Mutating a minibinder against phosphopantetheine adenylyltransferase

The target was phosphopantetheine adenylyltransferase from Bacteroidota, an enzyme of coenzyme A biosynthesis. The site comprised a β-strand, the loop following it and neighbouring helices.

Target sequence: MQRIAVFPGSFDPITKGHYDVICRAAELFDHIIVAVGVNSNKTYMFSLEQRMEWIRKTFEKRSNISVDSYEGLTVNYCKKVNARFILRGLRNPADFEFEKAVAQTNRKLMPELDTVFLLTSSGHSYISSSIVRDVIRNGGDYTLLVPDAVRI

Starting binder, 90 residues: MRFELTFEFSDGVEVTIPFINIDPDSFAVIVNETAEGVDISIELDEDGNLRFVNTNANGERLVATFDPREERIARSEVTSDGRIRLRRLR

The predicted pose of the binder on its target:
């Protein structure tokens, strides 16, 4: 059975933190879908089209990584694409408690779904989309925090 | 390398946490089941070791710190009847 992992997020925008997690996990799975979750009640800094294009460009040389968008529950998307894994990066212990609760809920909805947490001690783990957006709003050099494809 | 850490509390309850030592500064941890009433906490410490803290409903706390360079438990904290086991897979 092909090991397909879904890496969900808003990616507003994709960061070096996301990039690092996805690249380190690429050898653990046959395929990773970078899945942009769409919520009509949420305001994003960048359009869905722009966010997906940045992801596509970032991973264009990796044949086992693709980008998609979805609405609704991540579990239902996983069922649709036959993914039995959700991949999450962890930056700190507080993230783990929240992510653990989400993972437990998802397993109640889809018992065959495993959540894989990737932890890293250095590099870009601290870089979140909200940090990047804050740097952009304040005129800072955001290019230090995102993959090369991400240029406004 | 793939590993399993098993935490056996004094009441006989066991928690097994599979994880992968990817490289010296990163791990993949799979959390697909937990024992009812056991709180699991996982973090990287300042030395880059993977630290597991498991606390049961009675307040018994079992702690293991895994050294990714030596691939062994560097430190552990257990009660008199608690046990922690590391198993290498593959």

Nothing was measured at the bench: structures and outcomes alike came from computational prediction.

Initially, the binder's third strand paired with the target strand, with backbone hydrogen bonds from binder F27 and V29 to target L119 and F117. Its second strand lay against target R24 and L28, and its fourth ran from target K100 and F96 to S121. Each step mutated the best binder so far, called the reference.

1. S41R left the modelled interaction about as strong as before, and was not kept. This fourth-strand serine only grazed target F96 and E97, and arginine only grazed E97. The opposite charges could have paired, but no salt bridge formed.

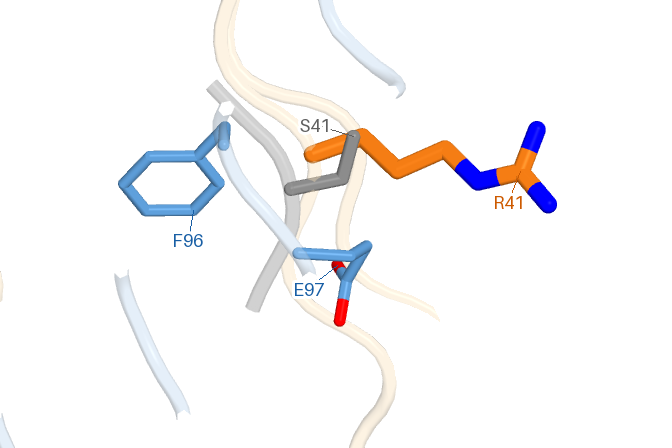
S41R near target F96 and E97, with the old side chain gray, the new one orange and target residues blue. Throughout, dashed lines are the polar contacts of just the one model drawn; the description keeps to bonds found in a majority of the models.

2. A28W performed on a par with the reference in silico and was set aside. The third-strand alanine had made only faint contacts, whereas tryptophan rested against target R24, A25, L28, V116, F117 and L118. Binder I30 gained contact with target V116, while binder I22 lost target L118. Covering more surface brought no net predicted benefit.

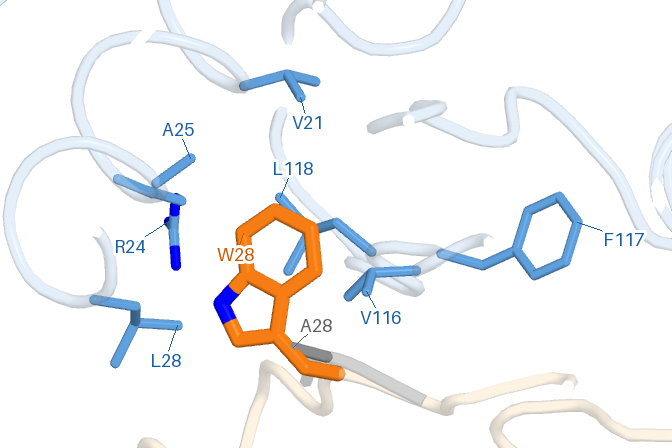
A28W among target V21, R24, A25, L28, V116, F117 and L118.

3. F27L+G48A gave a poorer predicted binder. Leucine preserved the backbone hydrogen bond to target L119, and position 48, on the fifth strand, still only brushed target S121. Binder I22 lost its packing against target L118, but the same loss had been tolerated in step 2. Neither mutation could be singled out.

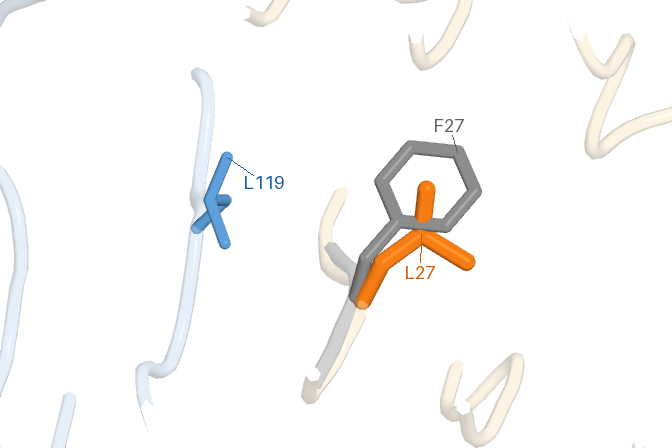
F27L beside target L119.

4. With E43N, the modelled interaction was essentially unchanged, and the reference stood. Both side chains at this fourth-strand position skimmed target P93 and L119, suggesting that the negative charge mattered little there.

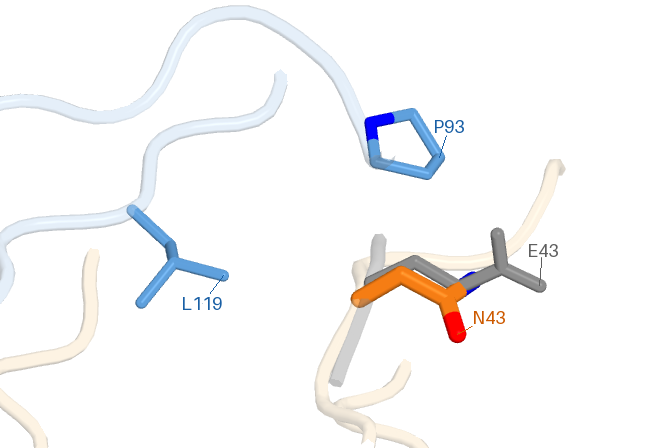
E43N near target P93 and L119.

5. I22S+I40M underperformed in silico. Binder I22, on the second strand, had leaned on target L118, and the backbone of binder I40, on the fourth, had hydrogen-bonded to target K100. The mutant could not be placed reliably on the target. Losing hydrophobic contact at position 22 was a plausible cause, though the methionine may also have contributed.

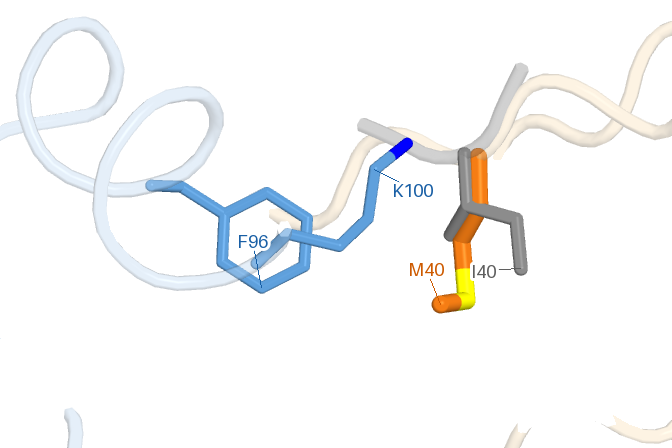
I40M with target F96 and K100.

6. The modelled interaction got weaker with F27L+I30M. At the end of the third strand, methionine kept isoleucine's contact with target D114 and added V116, while binder L27 retained the backbone bond to target L119. These contacts did not explain the decline, although F27L was a suspect shared with step 3.

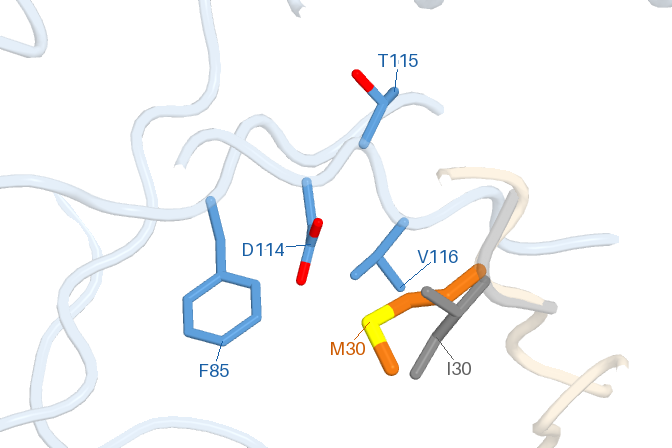
I30M with target F85, D114, T115 and V116.

7. I20M+F27V was a poorer predicted binder than the reference. Methionine on the second strand met target L28 as isoleucine had, and valine maintained the backbone pairing with target L119. The contacts again offered no explanation, but replacing binder F27 had once more accompanied a decline.

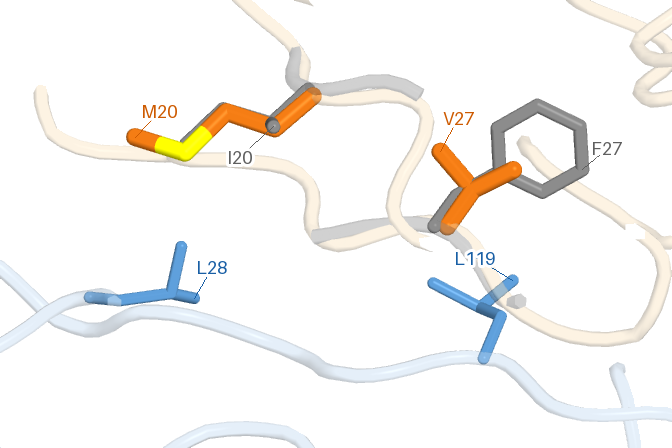
I20M+F27V with target L28 and L119.

8. L44E made the modelled interaction far weaker. The fourth-strand leucine had nestled against target L119, T120 and S121, and with glutamate no dependable arrangement of the complex emerged. The mutation probably removed hydrophobic packing while forcing a charge into a partly buried spot with no partner to offset it.

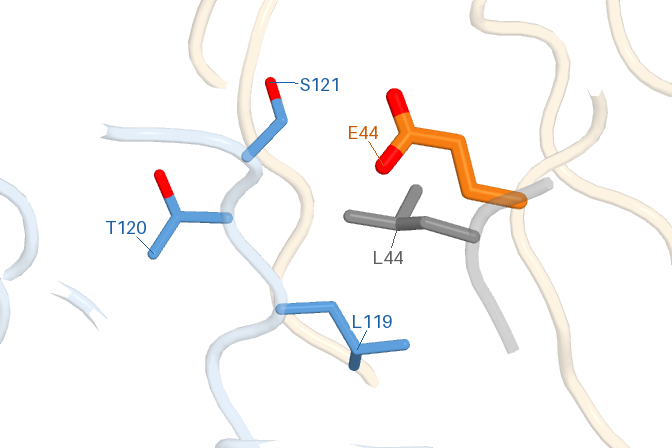
L44E beside target L119, T120 and S121.

9. I42Q underperformed the reference in silico. Isoleucine, on the same face of the fourth strand as position 44, had sat against target F96, and the glutamine variant's placement was uncertain. A polar amide was presumably a poor match for that aromatic surface.

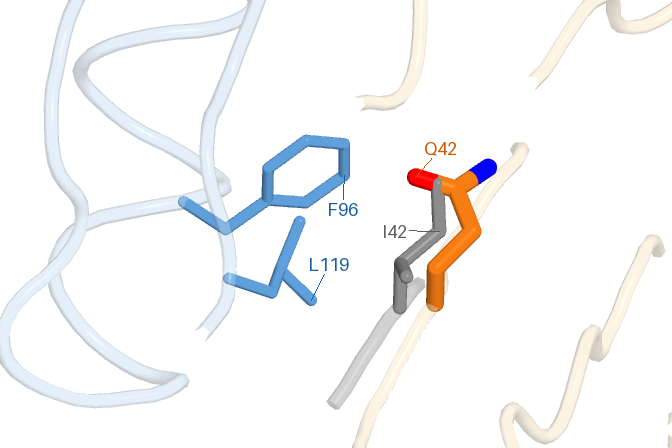
I42Q with target F96 and L119.

10. I20A produced a better predicted binder and became the reference. Shortening this second-strand side chain removed its contact with target L28 and left no persistent replacement. Elsewhere, binder S26 went from packing against target T120 to hydrogen-bonding with it. The smaller residue may have let the binder settle differently, though the contacts did not establish this.

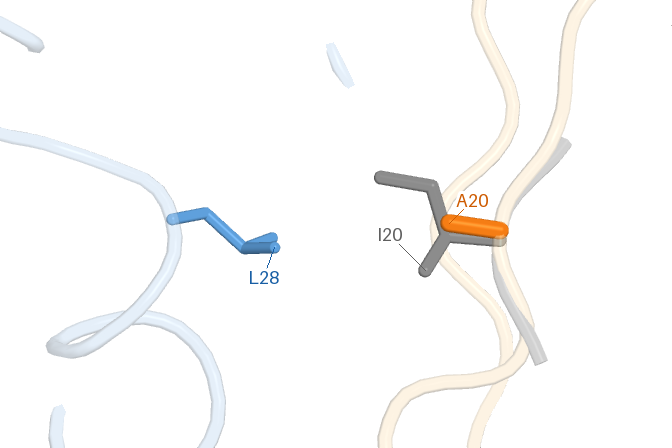
I20A near target L28.

11. F27I weakened the modelled interaction. The backbone bond to target L119 survived, but binder I22 lost target L118, and binder S26 reverted from a hydrogen bond to simple packing on target T120. This step isolated position 27 and agreed with the earlier leucine and valine variants. The aromatic ring might have supported the binder's own structure around the pairing strand.

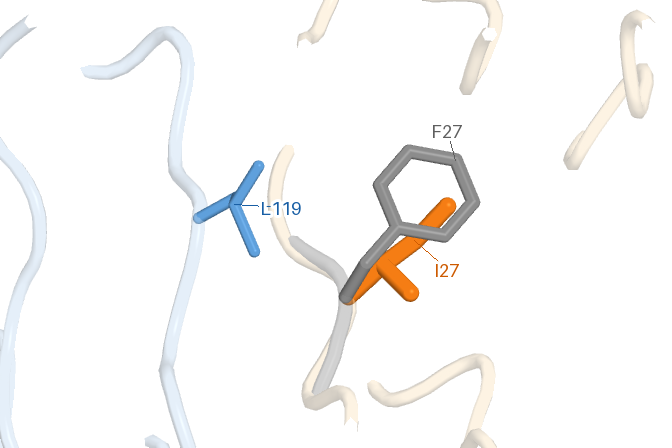
F27I beside target L119.

12. I42P+L44I outperformed the reference in silico, and both mutations were carried forward. Proline still lay against target F96, and isoleucine against target L119, T120 and S121. Hydrogen bonds from binder S26 to target T120 and from the binder I40 backbone to target K100 disappeared, with S26 returning to packing. Unlike the substitutions in steps 8 and 9, both residues stayed nonpolar. A better fit was possible, but neither mutation could be credited alone.

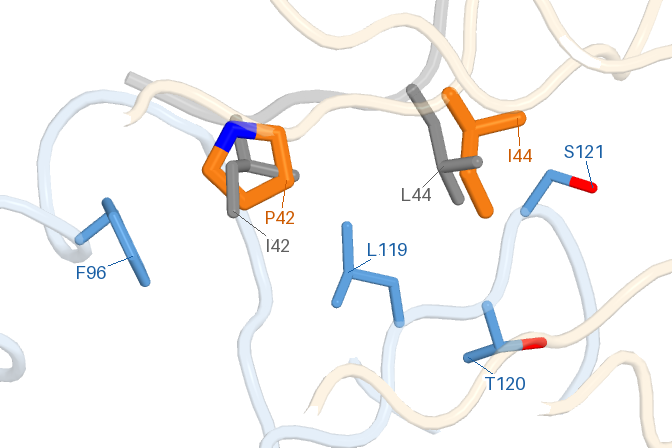
I42P+L44I with target F96, L119, T120 and S121.

13. With D25E+D39T the modelled interaction got stronger, giving a new reference. In the loop before the third strand, the longer glutamate kept the backbone bonds to target T120 and S121 and gave up a hydrogen bond to S122. It also restored a salt bridge to target R24 that aspartate had made at the start but since lost. On the fourth strand, binder D39 had paired with target K100 while sitting near the like-charged E97; neutral threonine packed against E97 instead.

Elsewhere, binder I22 reached target E27, binder I40 met target F96, and the binder V38 backbone bonded to target K100, while binder S26 and V31 lost target R24 and F117, respectively. Longer reach and relief of repulsion were both plausible causes, and were not separated.

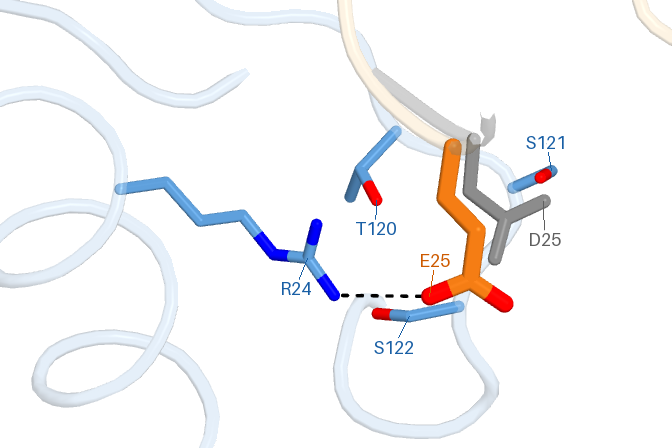
D25E with target R24, T120, S121 and S122.

14. I22L+P42I was a far poorer predicted binder. Leucine kept only target L28, losing isoleucine's contacts with E27 and L118. Position 42 kept target F96 but lost L119, which proline had by then reached. The binder shifted on the target, and its V38 and T39 parted from target K100 and E97, respectively. Shape seemed to matter even among nonpolar residues, though either mutation could have driven the shift.

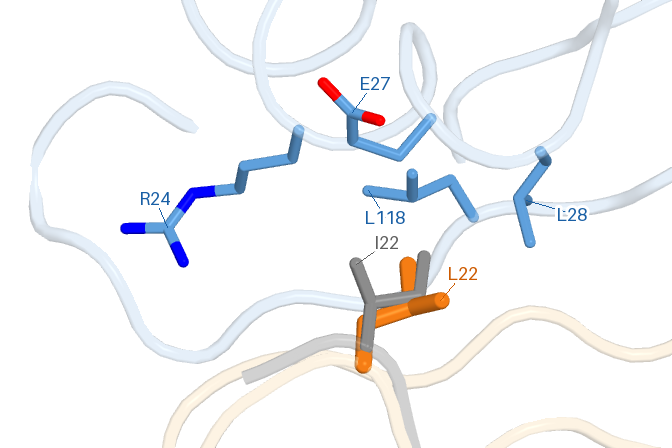
I22L with target R24, E27, L28 and L118.

15. P42L underperformed in silico. Leucine contacted target F96 and L119 just as proline had, while binder I22 lost target E27. Hydrophobicity alone therefore seemed insufficient at position 42, where proline's compact ring or constrained backbone may have suited the site better.

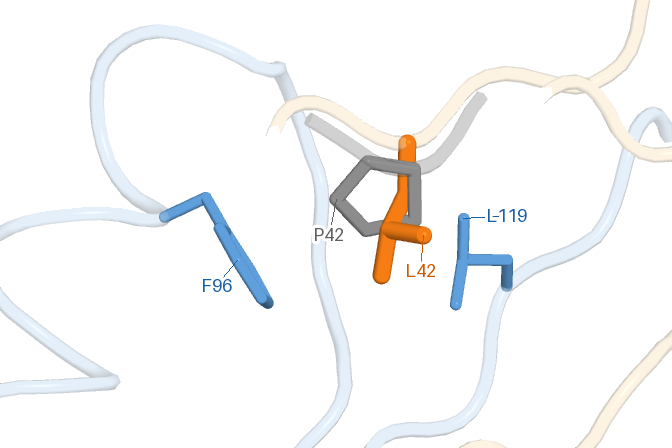
P42L beside target F96 and L119.

16. A28V was about as good a predicted binder as the reference and was not adopted. Valine turned alanine's glancing contacts into packing against target V116 and L118. Binder S26 gained hydrogen bonds to target R24 and T120, and binder I22 exchanged target E27 for R24. As with tryptophan, extra contact here made little difference.

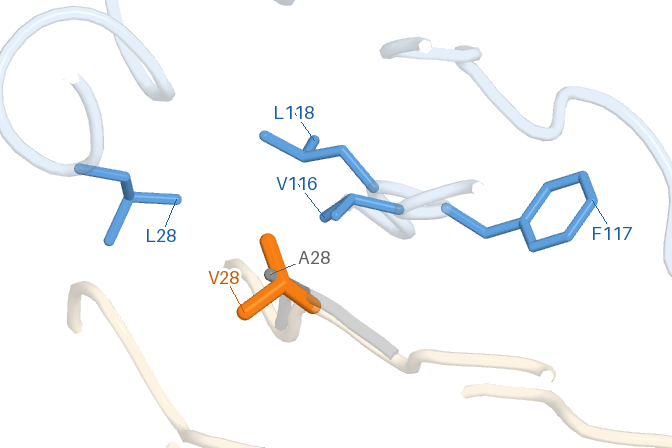
A28V with target L28, V116, F117 and L118.

17. N21P strengthened the modelled interaction and was kept. Neither residue at this second-strand position touched the target consistently, and binder I22 lost contact with target E27, so the contacts did not account for the gain. Proline may have stiffened the backbone leading into binder I22 and D23.

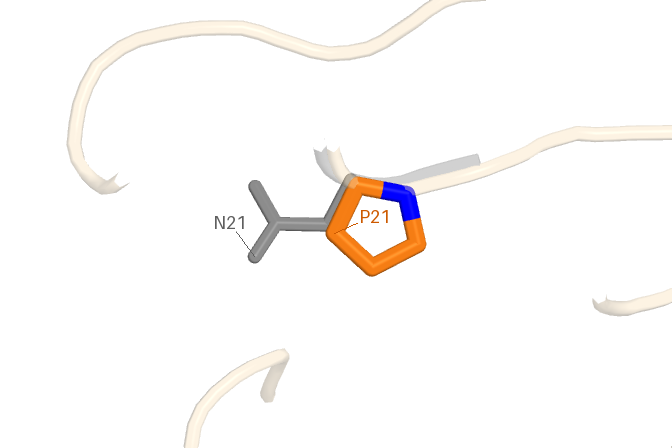
N21P, with no target residue near enough to be drawn.

The best design carried I20A+N21P+D25E+D39T+I42P+L44I. It was a far better predicted binder than the start, with a confidently modelled interface.

Final sequence: MRFELTFEFSDGVEVTIPFAPIDPESFAVIVNETAEGVTISPEIDEDGNLRFVNTNANGERLVATFDPREERIARSEVTSDGRIRLRRLR

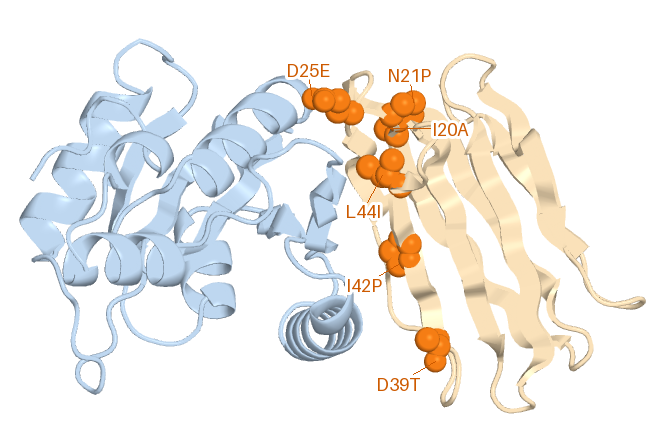
The whole final complex, with the target pale blue, the binder pale orange and side chains that differ from the start as orange spheres.

The predictions favored a binder that paired its backbone at positions 27 and 29 with target L119 and F117, keeping phenylalanine at 27. Nonpolar side chains flanked that pairing: binder I22 on target L28, binder V31, I40 and P42 on target F96, and binder I44 on target L119 through S121. Acidic binder D23 and E25 faced target R24, and neutral binder T39 faced target E97, although the mutations at 25 and 39 were only tested together. Alanine at binder position 20 and proline at 21 helped without lasting target contact.

The predictions disfavored aliphatic replacements for binder F27, glutamine or leucine at 42, and a negative charge at 44. Both paired changes that replaced binder I22 also fared worse. Added bulk at binder position 28 and the polar swaps at 41 and 43 offered no predicted advantage.